Interviewer: How does a nanobody grip a surface where greasy side chains lie among charged and polar ones?

Designer: It has to cover the hydrophobic groups without stranding the polar ones. That is the problem on our target, UPF0250 protein CAL65_01240. All structures and outcomes here come from a prediction model, with nothing measured in a lab.

Interviewer: The target sequence is: MTADDDTLFDFPCRFPIKAMGLANNDIRPTVAALVREHAADVSDEDIQVTPSRNGKYVSVTVTITATSREQLDTIYLALNDHDAIVMTL

The starting nanobody, numbered sequentially rather than by an antibody scheme, is: QVQLVESGGGMVQPGGSLRLSCAASGFTFSNYAMSWVRRAPGKGPEWVSTITRIGLFTYYADSVKGRFTISRDNAKNTLYLQMNSLKPEDTALYYCARINIDDDTGDFYDHWGQGTQVTVSS

Predicted complex (target, then binder):
């Protein structure tokens, strides 16, 4: 894993940012707010919520137009630091 | 077509080390978060570790923290699991699994390899 991995992305590009949390925490507003701090023009249609098969977890996917690796790293750090987020993907 | 092929398993004594590899093909590897999942004899699947799409974060089951390290080399389309301080309880078939990013399904994983056997015994 290296910083050079961003050469595998042709920015700007559509990038699905996915985060997972416990279902009872309703992480959709949390994930949306954190992503919107660092990405413009995220509409409600860009946000999808998928419960796990056993119902214990929920995944939230926010698809953005990513402009740089630095933007993605900043978003992933913000998500990973939040107590309601079990895992970023 | 998506292929995930695990290798590097084998028999090792307690305290030993193994490094598993998963060769990925048929898809853009760097677009997917990946997991290792293991299945011990007579038991269901157990999540071991996950790495994000670009490798920024790694996550581990409590049972393996401090002993196992997940990594990826996106240029080589390969996922790795370094397993140190192996215990008999680590004996299992280890699978490489691709995390599903399709928003329309409830399946967490959409593709699996065939698995590589790890056996830890005296």
């Amino acid at each position: 894993m290296t910083a050079d991995d961003d050469t595998l992305f042709d920015f700007p590009c559509r990038f699905p940012i996915k985060a997972m949390g416990l279902a009872n925490n309703d992480i959709r507003p949390t994930v949306a707010a954190l992503v919107r701090e660092h990405a413009a023009d995220v509409s409600d249609e860009d946000i999808q919520v998928t419960p796990s098969r056993n119902g214990k977890y929920v995944s939230v996917t926010v698809t953005i137009t990513a402009t740089s690796r630095e933007q993605l790293d900043t978003i992933y750090l913000a998500l990973n630091d939040h107590d309601a987020i079990v895992m970023t993907l | 077509q998506v292929q995930l092929v695990e290798s590097g398993g084998g028999m090792v004594q307690p305290g030993g080390s193994l490094r598993l590899s998963c060769a990925a093909s048929g898809f853009t590897f760097s677009n997917y978060a990946m997991s290792w999942v293991r299945r011990a004899p007579g038991k269901g699947p157990e999540w071991v570790s996950t790495i994000t799409r670009i490798g920024l974060f790694t996550y581990y089951a409590d049972s393996v923290k401090g002993r196992f390290t997940i990594s990826r080399d996106n240029a080589k389309n390969t996922l790795y699991l370094q397993m140190n301080s192996l215990k008999p309880e680590d004996t299992a078939l280890y699978y490489c699994a691709r995390i599903n990013i399709d928003d329309d399904t409830g399946d967490f994983y959409d593709h699996w390899g065939q698995g590589t056997q790890v056996t830890v015994s005296s």

What happens with binder Ala33 to Phe plus Asp107 to Ile?

Designer: Ala33 in CDR1 touches target Leu89, and Asp107 in CDR3 forms a salt bridge with target Arg53. The pair is a large predicted loss, with no reliable pose. Crowding by the ring or removal of the charge could be responsible.

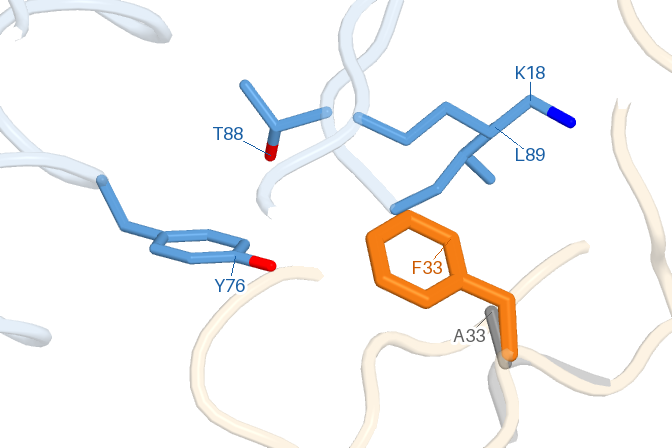
Ala33 to Phe, overlaid on the earlier pose near target Leu89, with the old side chain gray, the new orange and target residues blue. Throughout, dashed lines are the polar contacts of just the one model drawn; a bond that most other predictions lack is treated as absent in the text.

Interviewer: And binder Tyr59 to Met, in CDR2?

Designer: The tyrosine rests on target Met87 and hydrogen-bonds to target Asn80 and Thr88. The mutation is predicted to be deleterious. The binder's placement becomes uncertain, probably because methionine cannot supply those hydrogen bonds.

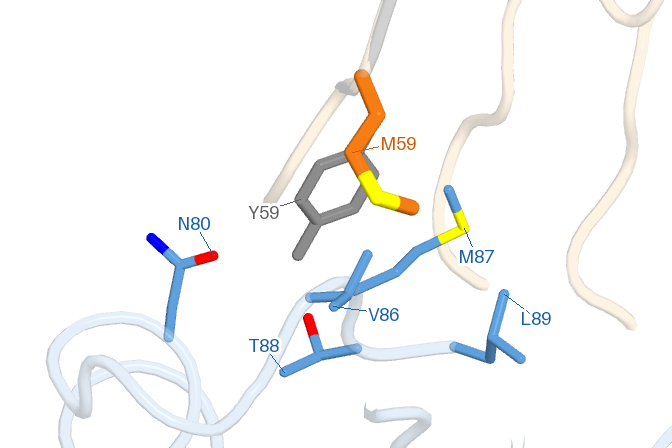
Tyr59 to Met, overlaid on the earlier pose near target Asn80, Met87 and Thr88.

Interviewer: What about binder Phe57 to Arg with Asp103 to Glu?

Designer: Phe57 in CDR2 lies against Tyr76, Leu77 and Asn80 on a target helix, while Asp103 in CDR3 grazes target Gln48 and Thr50. This variant is much less likely to bind, by the model. No clear pose emerges; I suspect the lost ring, though two things change.

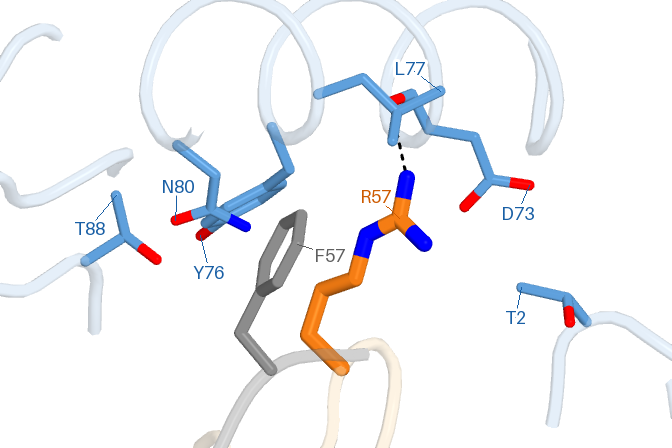
Phe57 to Arg beside target Tyr76, Leu77 and Asn80.

Interviewer: How does binder Ser30 to Met fare?

Designer: This CDR1 serine touches target Leu8. The change is predicted to be neutral. Methionine also reaches target Phe9, but that extra contact apparently adds little.

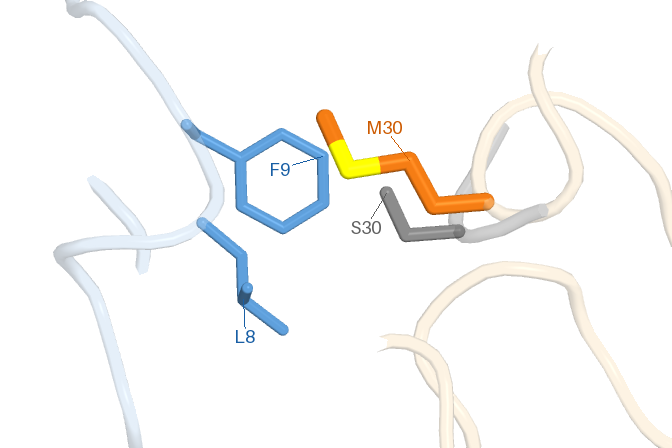
Ser30 to Met with target Leu8 and Phe9.

Interviewer: And binder Phe108 to Ser?

Designer: Phe108 in CDR3 covers target Met20 and Leu89. Serine is computed to be unfavorable. The pose is unreliable, plausibly because a small polar residue leaves that hydrophobic patch uncovered.

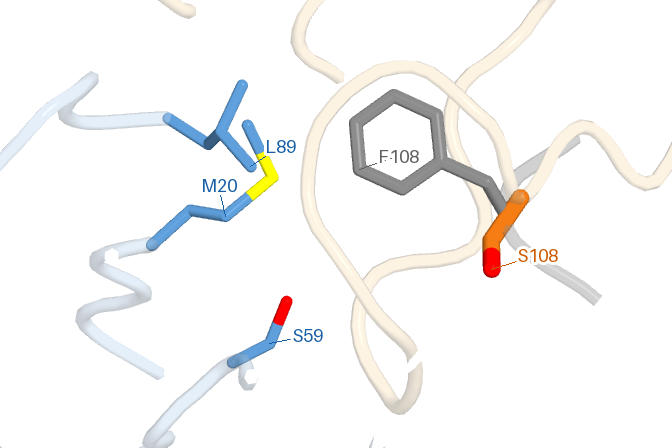
Phe108 to Ser, overlaid on the earlier pose near target Met20 and Leu89.

Interviewer: Suppose the binder takes Phe57 to Asp and Asp103 to Leu.

Designer: These again replace the ring on the target helix and a peripheral aspartate. The predicted loss is large, and no pose is trustworthy. A carboxylate probably suits target Tyr76 and Leu77 poorly, although its effect isn't isolated.

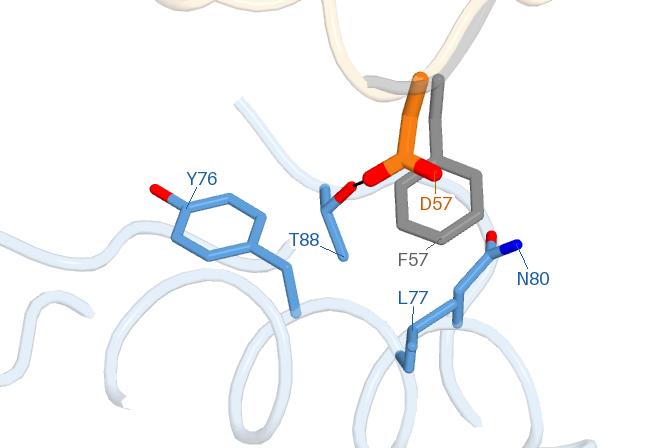
Phe57 to Asp near target Tyr76, Leu77 and Asn80.

Interviewer: What does binder Gly55 to Leu do?

Designer: The CDR2 glycine only brushes target Met1. Leucine is predicted to be beneficial and enters the working design. It lies against target Asp73 and Leu77, likely helping by covering more of the helix. Its neighbors adjust: binder Ile54 trades target Arg69 for Phe15 and Tyr76, and binder Leu56 leaves target Asp73. Farther off, binder Asp104 meets target Gln48.

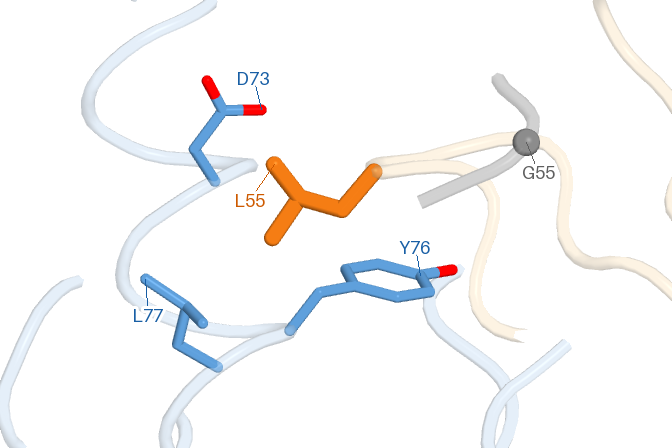
Gly55 to Leu near target Asp73, Tyr76 and Leu77, with the old binder overlaid on the new pose.

Interviewer: From there, what about binder Leu55 to Glu with Phe57 to Ser?

Designer: Both old residues sit on the helix, sharing target Leu77. The combination is computed to be strongly unfavorable. The model cannot place the binder reliably, perhaps because two hydrophobic contacts turn polar at once.

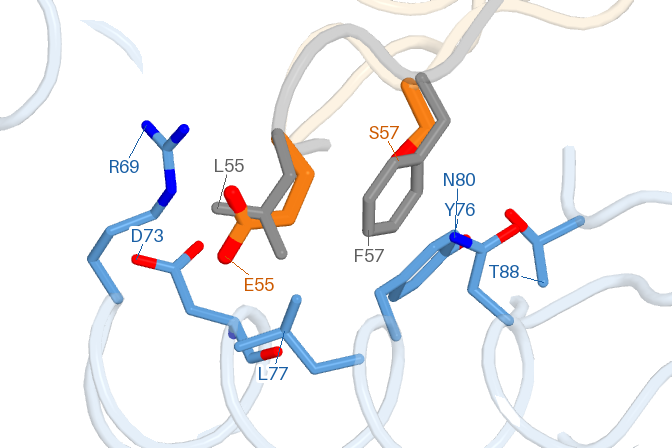
Leu55 to Glu and Phe57 to Ser beside target Asp73, Tyr76 and Leu77.

Interviewer: And binder Phe57 to Arg alone?

Designer: The ring still contacts target Tyr76, Leu77 and Asn80. Replacing it is a predicted loss. Arginine keeps only Asn80, suggesting that a flexible, charged chain cannot stand in for the ring's nonpolar face.

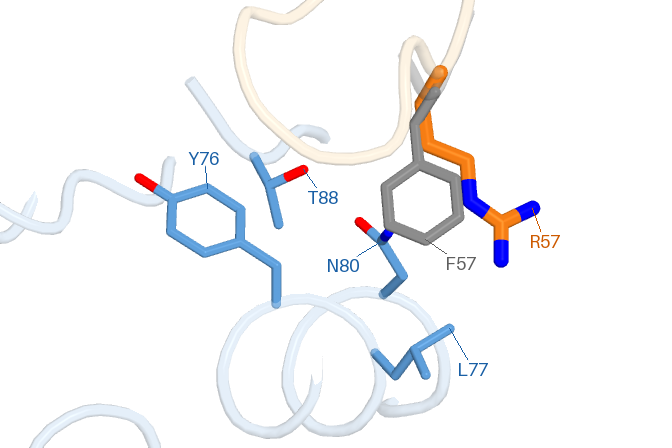
Phe57 to Arg with target Tyr76, Leu77 and Asn80.

Interviewer: How about binder Gly106 to Leu plus Asp107 to Glu?

Designer: Gly106 skims target Thr50 and Pro51, and Asp107 pairs with target Arg53. By the model, this variant is less likely to bind. The salt bridge survives, leucine hardly reaches target Thr50, and binder Asp104 leaves target Gln48. These contacts don't clearly explain the result.

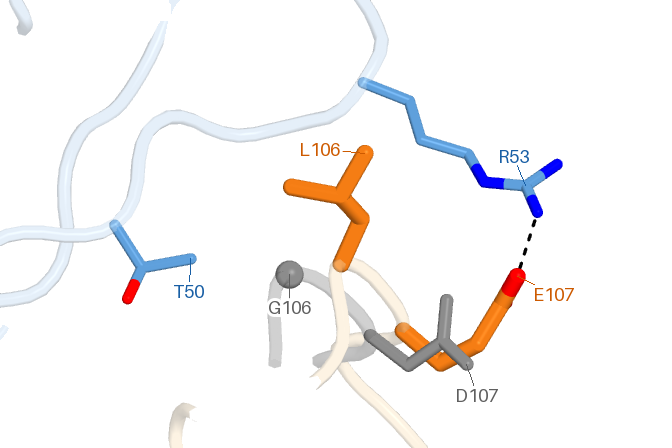
Gly106 to Leu and Asp107 to Glu near target Thr50 and Arg53.

Interviewer: What comes of binder Ser30 to Trp with Thr52 to Ser?

Designer: In the working design, Ser30 just grazes target Leu8, and Thr52 in CDR2 touches target Thr88. Together they give a predicted gain, and both are carried forward. Trp30 covers target Leu8 and Phe9, while Ser52 meets target Leu89. Broader hydrophobic cover or an easier fit could be the reason; neither mutation can take the credit alone.

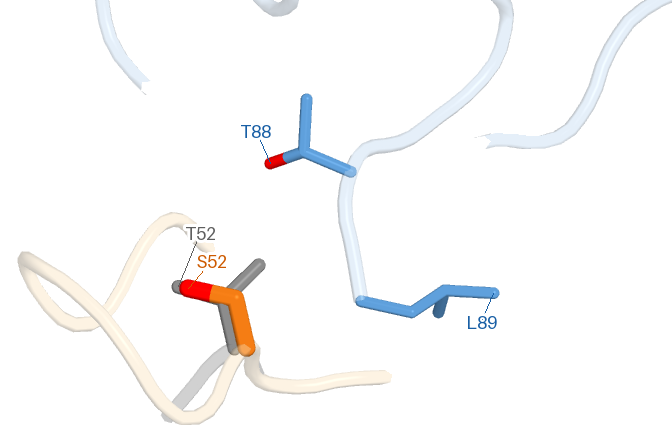
Thr52 to Ser beside target Thr88 and Leu89.

Interviewer: And binder Phe57 to Ser by itself?

Designer: Phe57 retains its contacts with target Tyr76, Leu77 and Asn80. Serine is predicted to be deleterious. It hydrogen-bonds to Asn80, which apparently doesn't repay the lost packing.

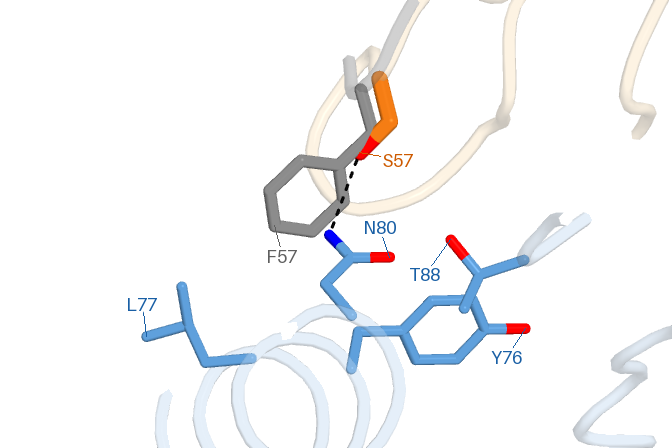
Phe57 to Ser near target Tyr76, Leu77 and Asn80.

Interviewer: What about the binder's own Arg53 to Ile, with Ile99 to Leu?

Designer: Binder Arg53 in CDR2 lies along target Phe15, Pro16 and Leu89, hydrogen-bonding to the backbone of the latter two. Ile99 in CDR3 also touches Leu89. The pair is computed to be unfavorable. Both replacements still contact Leu89, but Ile53 loses Pro16, and binder Phe108 slips off Leu89. Arginine's polar reach may be what is missing.

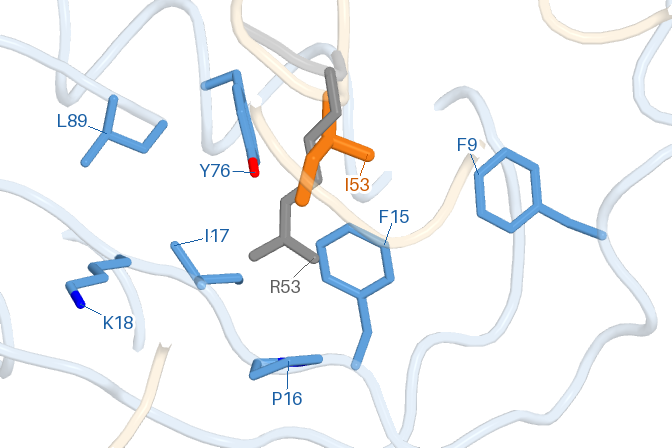
Binder Arg53 to Ile with target Phe15, Pro16 and Leu89.

Interviewer: Suppose the mutation is binder Leu55 to Gly.

Designer: Leucine rests on target Asp73 and Leu77. Reverting it brings a large predicted loss. Glycine makes no lasting contact, binder Ile54 loses target Leu72 and Tyr76, and binder Arg53 approaches the like-charged target Lys18. Leucine thus seems to seat the surrounding loop too.

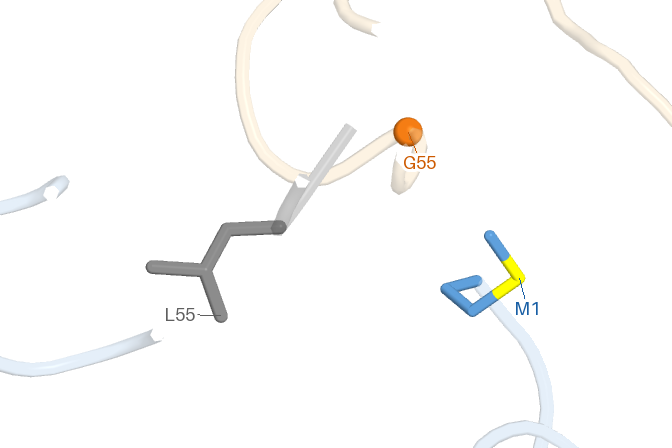
Leu55 to Gly with target Met1, the old binder overlaid on the new pose.

Interviewer: And binder Arg53 to Met plus Asp107 to Glu?

Designer: The arginine bonds to the target backbone, and the aspartate pairs with target Arg53. This is predicted to be deleterious. Glutamate keeps the salt bridge, and methionine touches target Phe15 and Leu89 but lacks arginine's hydrogen bonds, a possible cause. Binder Asn100 also loses its backbone hydrogen bond to target Lys18.

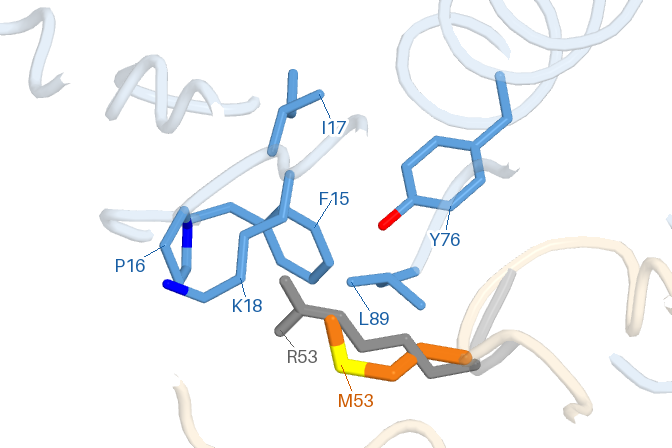
Binder Arg53 to Met near target Phe15, Pro16 and Leu89.

Interviewer: How do binder Arg53 to Lys and Leu55 to Asn fare?

Designer: Arginine spans target Phe15, Pro16 and Leu89, and leucine covers the helix. The model makes this variant less likely to bind. Lysine keeps the hydrogen bond to Pro16 but not to Leu89, while asparagine exchanges leucine's packing for a hydrogen bond to target Arg69. Either change could account for it.

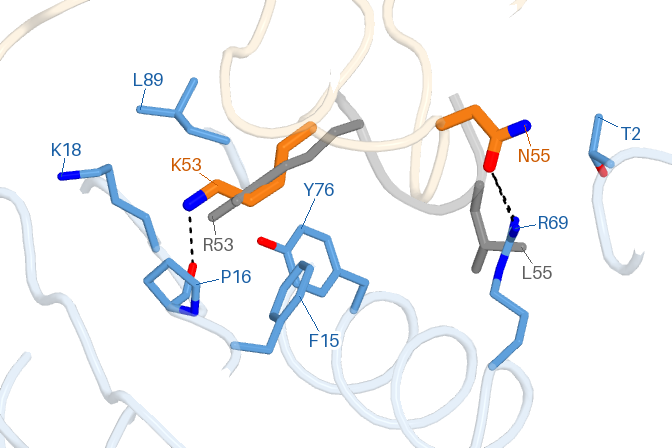
Binder Arg53 to Lys and Leu55 to Asn with target Pro16, Arg69 and Leu89.

Interviewer: What about binder Trp30 to Ser with Arg53 to Ser?

Designer: Tryptophan covers target Leu8 and Phe9, and arginine covers target Phe15, Pro16 and Leu89. The result is a predicted loss. Ser30 scarcely reaches Leu8, and Ser53 retains just a hydrogen bond to Leu89's backbone, so reduced packing at either position may matter.

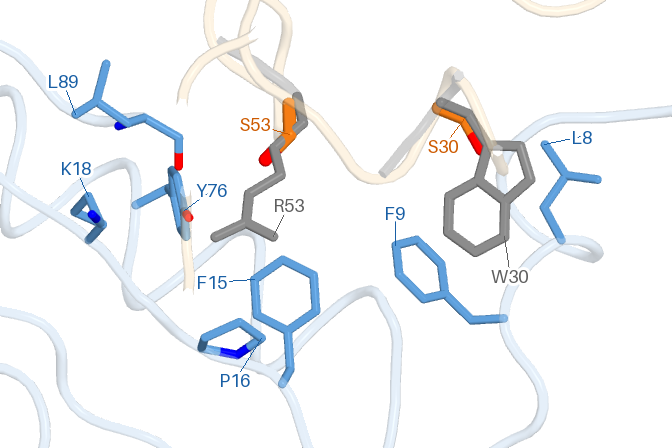
Binder Trp30 to Ser and Arg53 to Ser near target Leu8, Phe9, Phe15 and Leu89.

Interviewer: And binder Ser52 to Arg?

Designer: The serine sits against target Leu89. Arginine is computed to be strongly unfavorable. It touches target Tyr76, Thr88 and Leu89 and hydrogen-bonds to target Asn80 and Thr88, yet binder Leu55 loses target Leu77 and binder Phe57 loses target Tyr76. Its bulk probably displaces more valuable contacts.

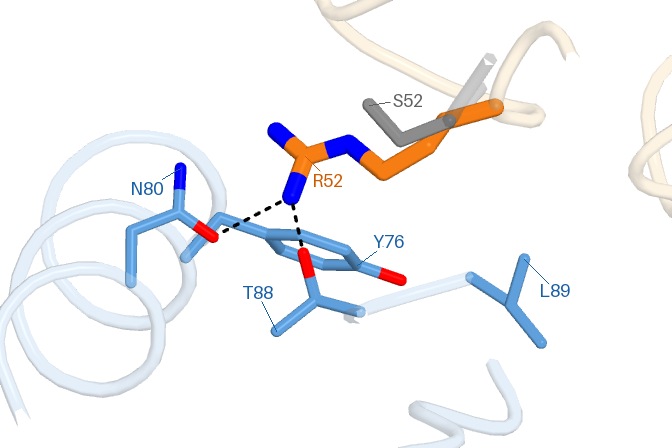
Binder Ser52 to Arg among target Tyr76, Asn80, Thr88 and Leu89.

Interviewer: What does binder Phe108 to Trp do?

Designer: Phenylalanine contacts target Met20 and Leu89. The swap is predicted to be neutral, so Phe108 stays. Tryptophan keeps Met20 and exchanges Leu89 for target Ser52, Tyr57, Val58 and Ser59, apparently an even trade.

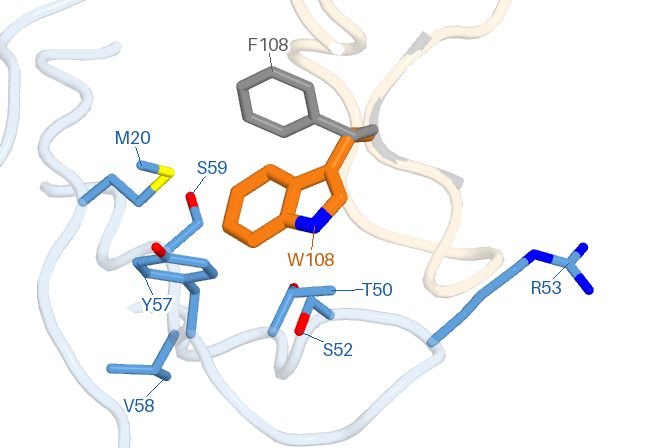
Phe108 to Trp with target Met20, Ser52, Tyr57, Val58 and Ser59.

Interviewer: Which design comes out best overall?

Designer: The one carrying Ser30 to Trp, Thr52 to Ser and Gly55 to Leu. By the model, it is far more likely to bind than the start, and its interface is confidently predicted.

Its sequence is: QVQLVESGGGMVQPGGSLRLSCAASGFTFWNYAMSWVRRAPGKGPEWVSTISRILLFTYYADSVKGRFTISRDNAKNTLYLQMNSLKPEDTALYYCARINIDDDTGDFYDHWGQGTQVTVSS

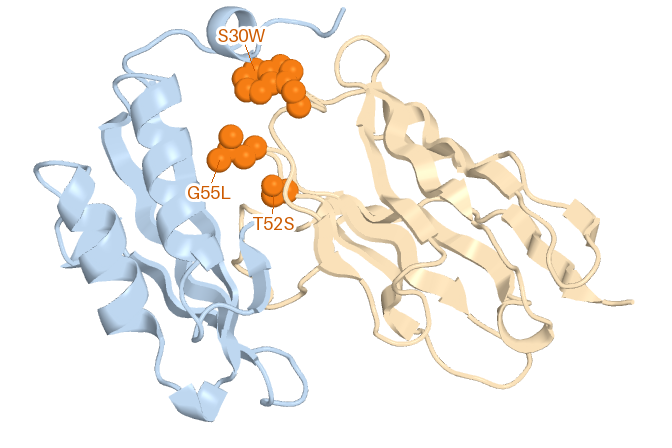
The whole final complex, target pale blue and binder pale orange, with side chains that differ from the start as orange spheres.

Interviewer: So what does this target want from a binder?

Designer: The predictions favor a hydrophobic CDR2 face against the target helix, built from binder Ile54, Leu55 and Phe57, with Tyr59 hydrogen-bonding to target Asn80 and Thr88. Around target Leu89, they favor a small residue at binder position 52 and an aromatic at 108 that also covers target Met20. Binder Arg53, which combines packing with hydrogen bonds to the target backbone, looks worth keeping, as do Trp30 and an acidic residue at 107, though the evidence for all three comes from paired mutations.

They disfavor glycine at binder position 55, polar or charged replacements at 57, methionine at 59, serine at 108 and arginine at 52. Above all, they argue against adding a hydrogen bond at the cost of hydrophobic packing on the helix.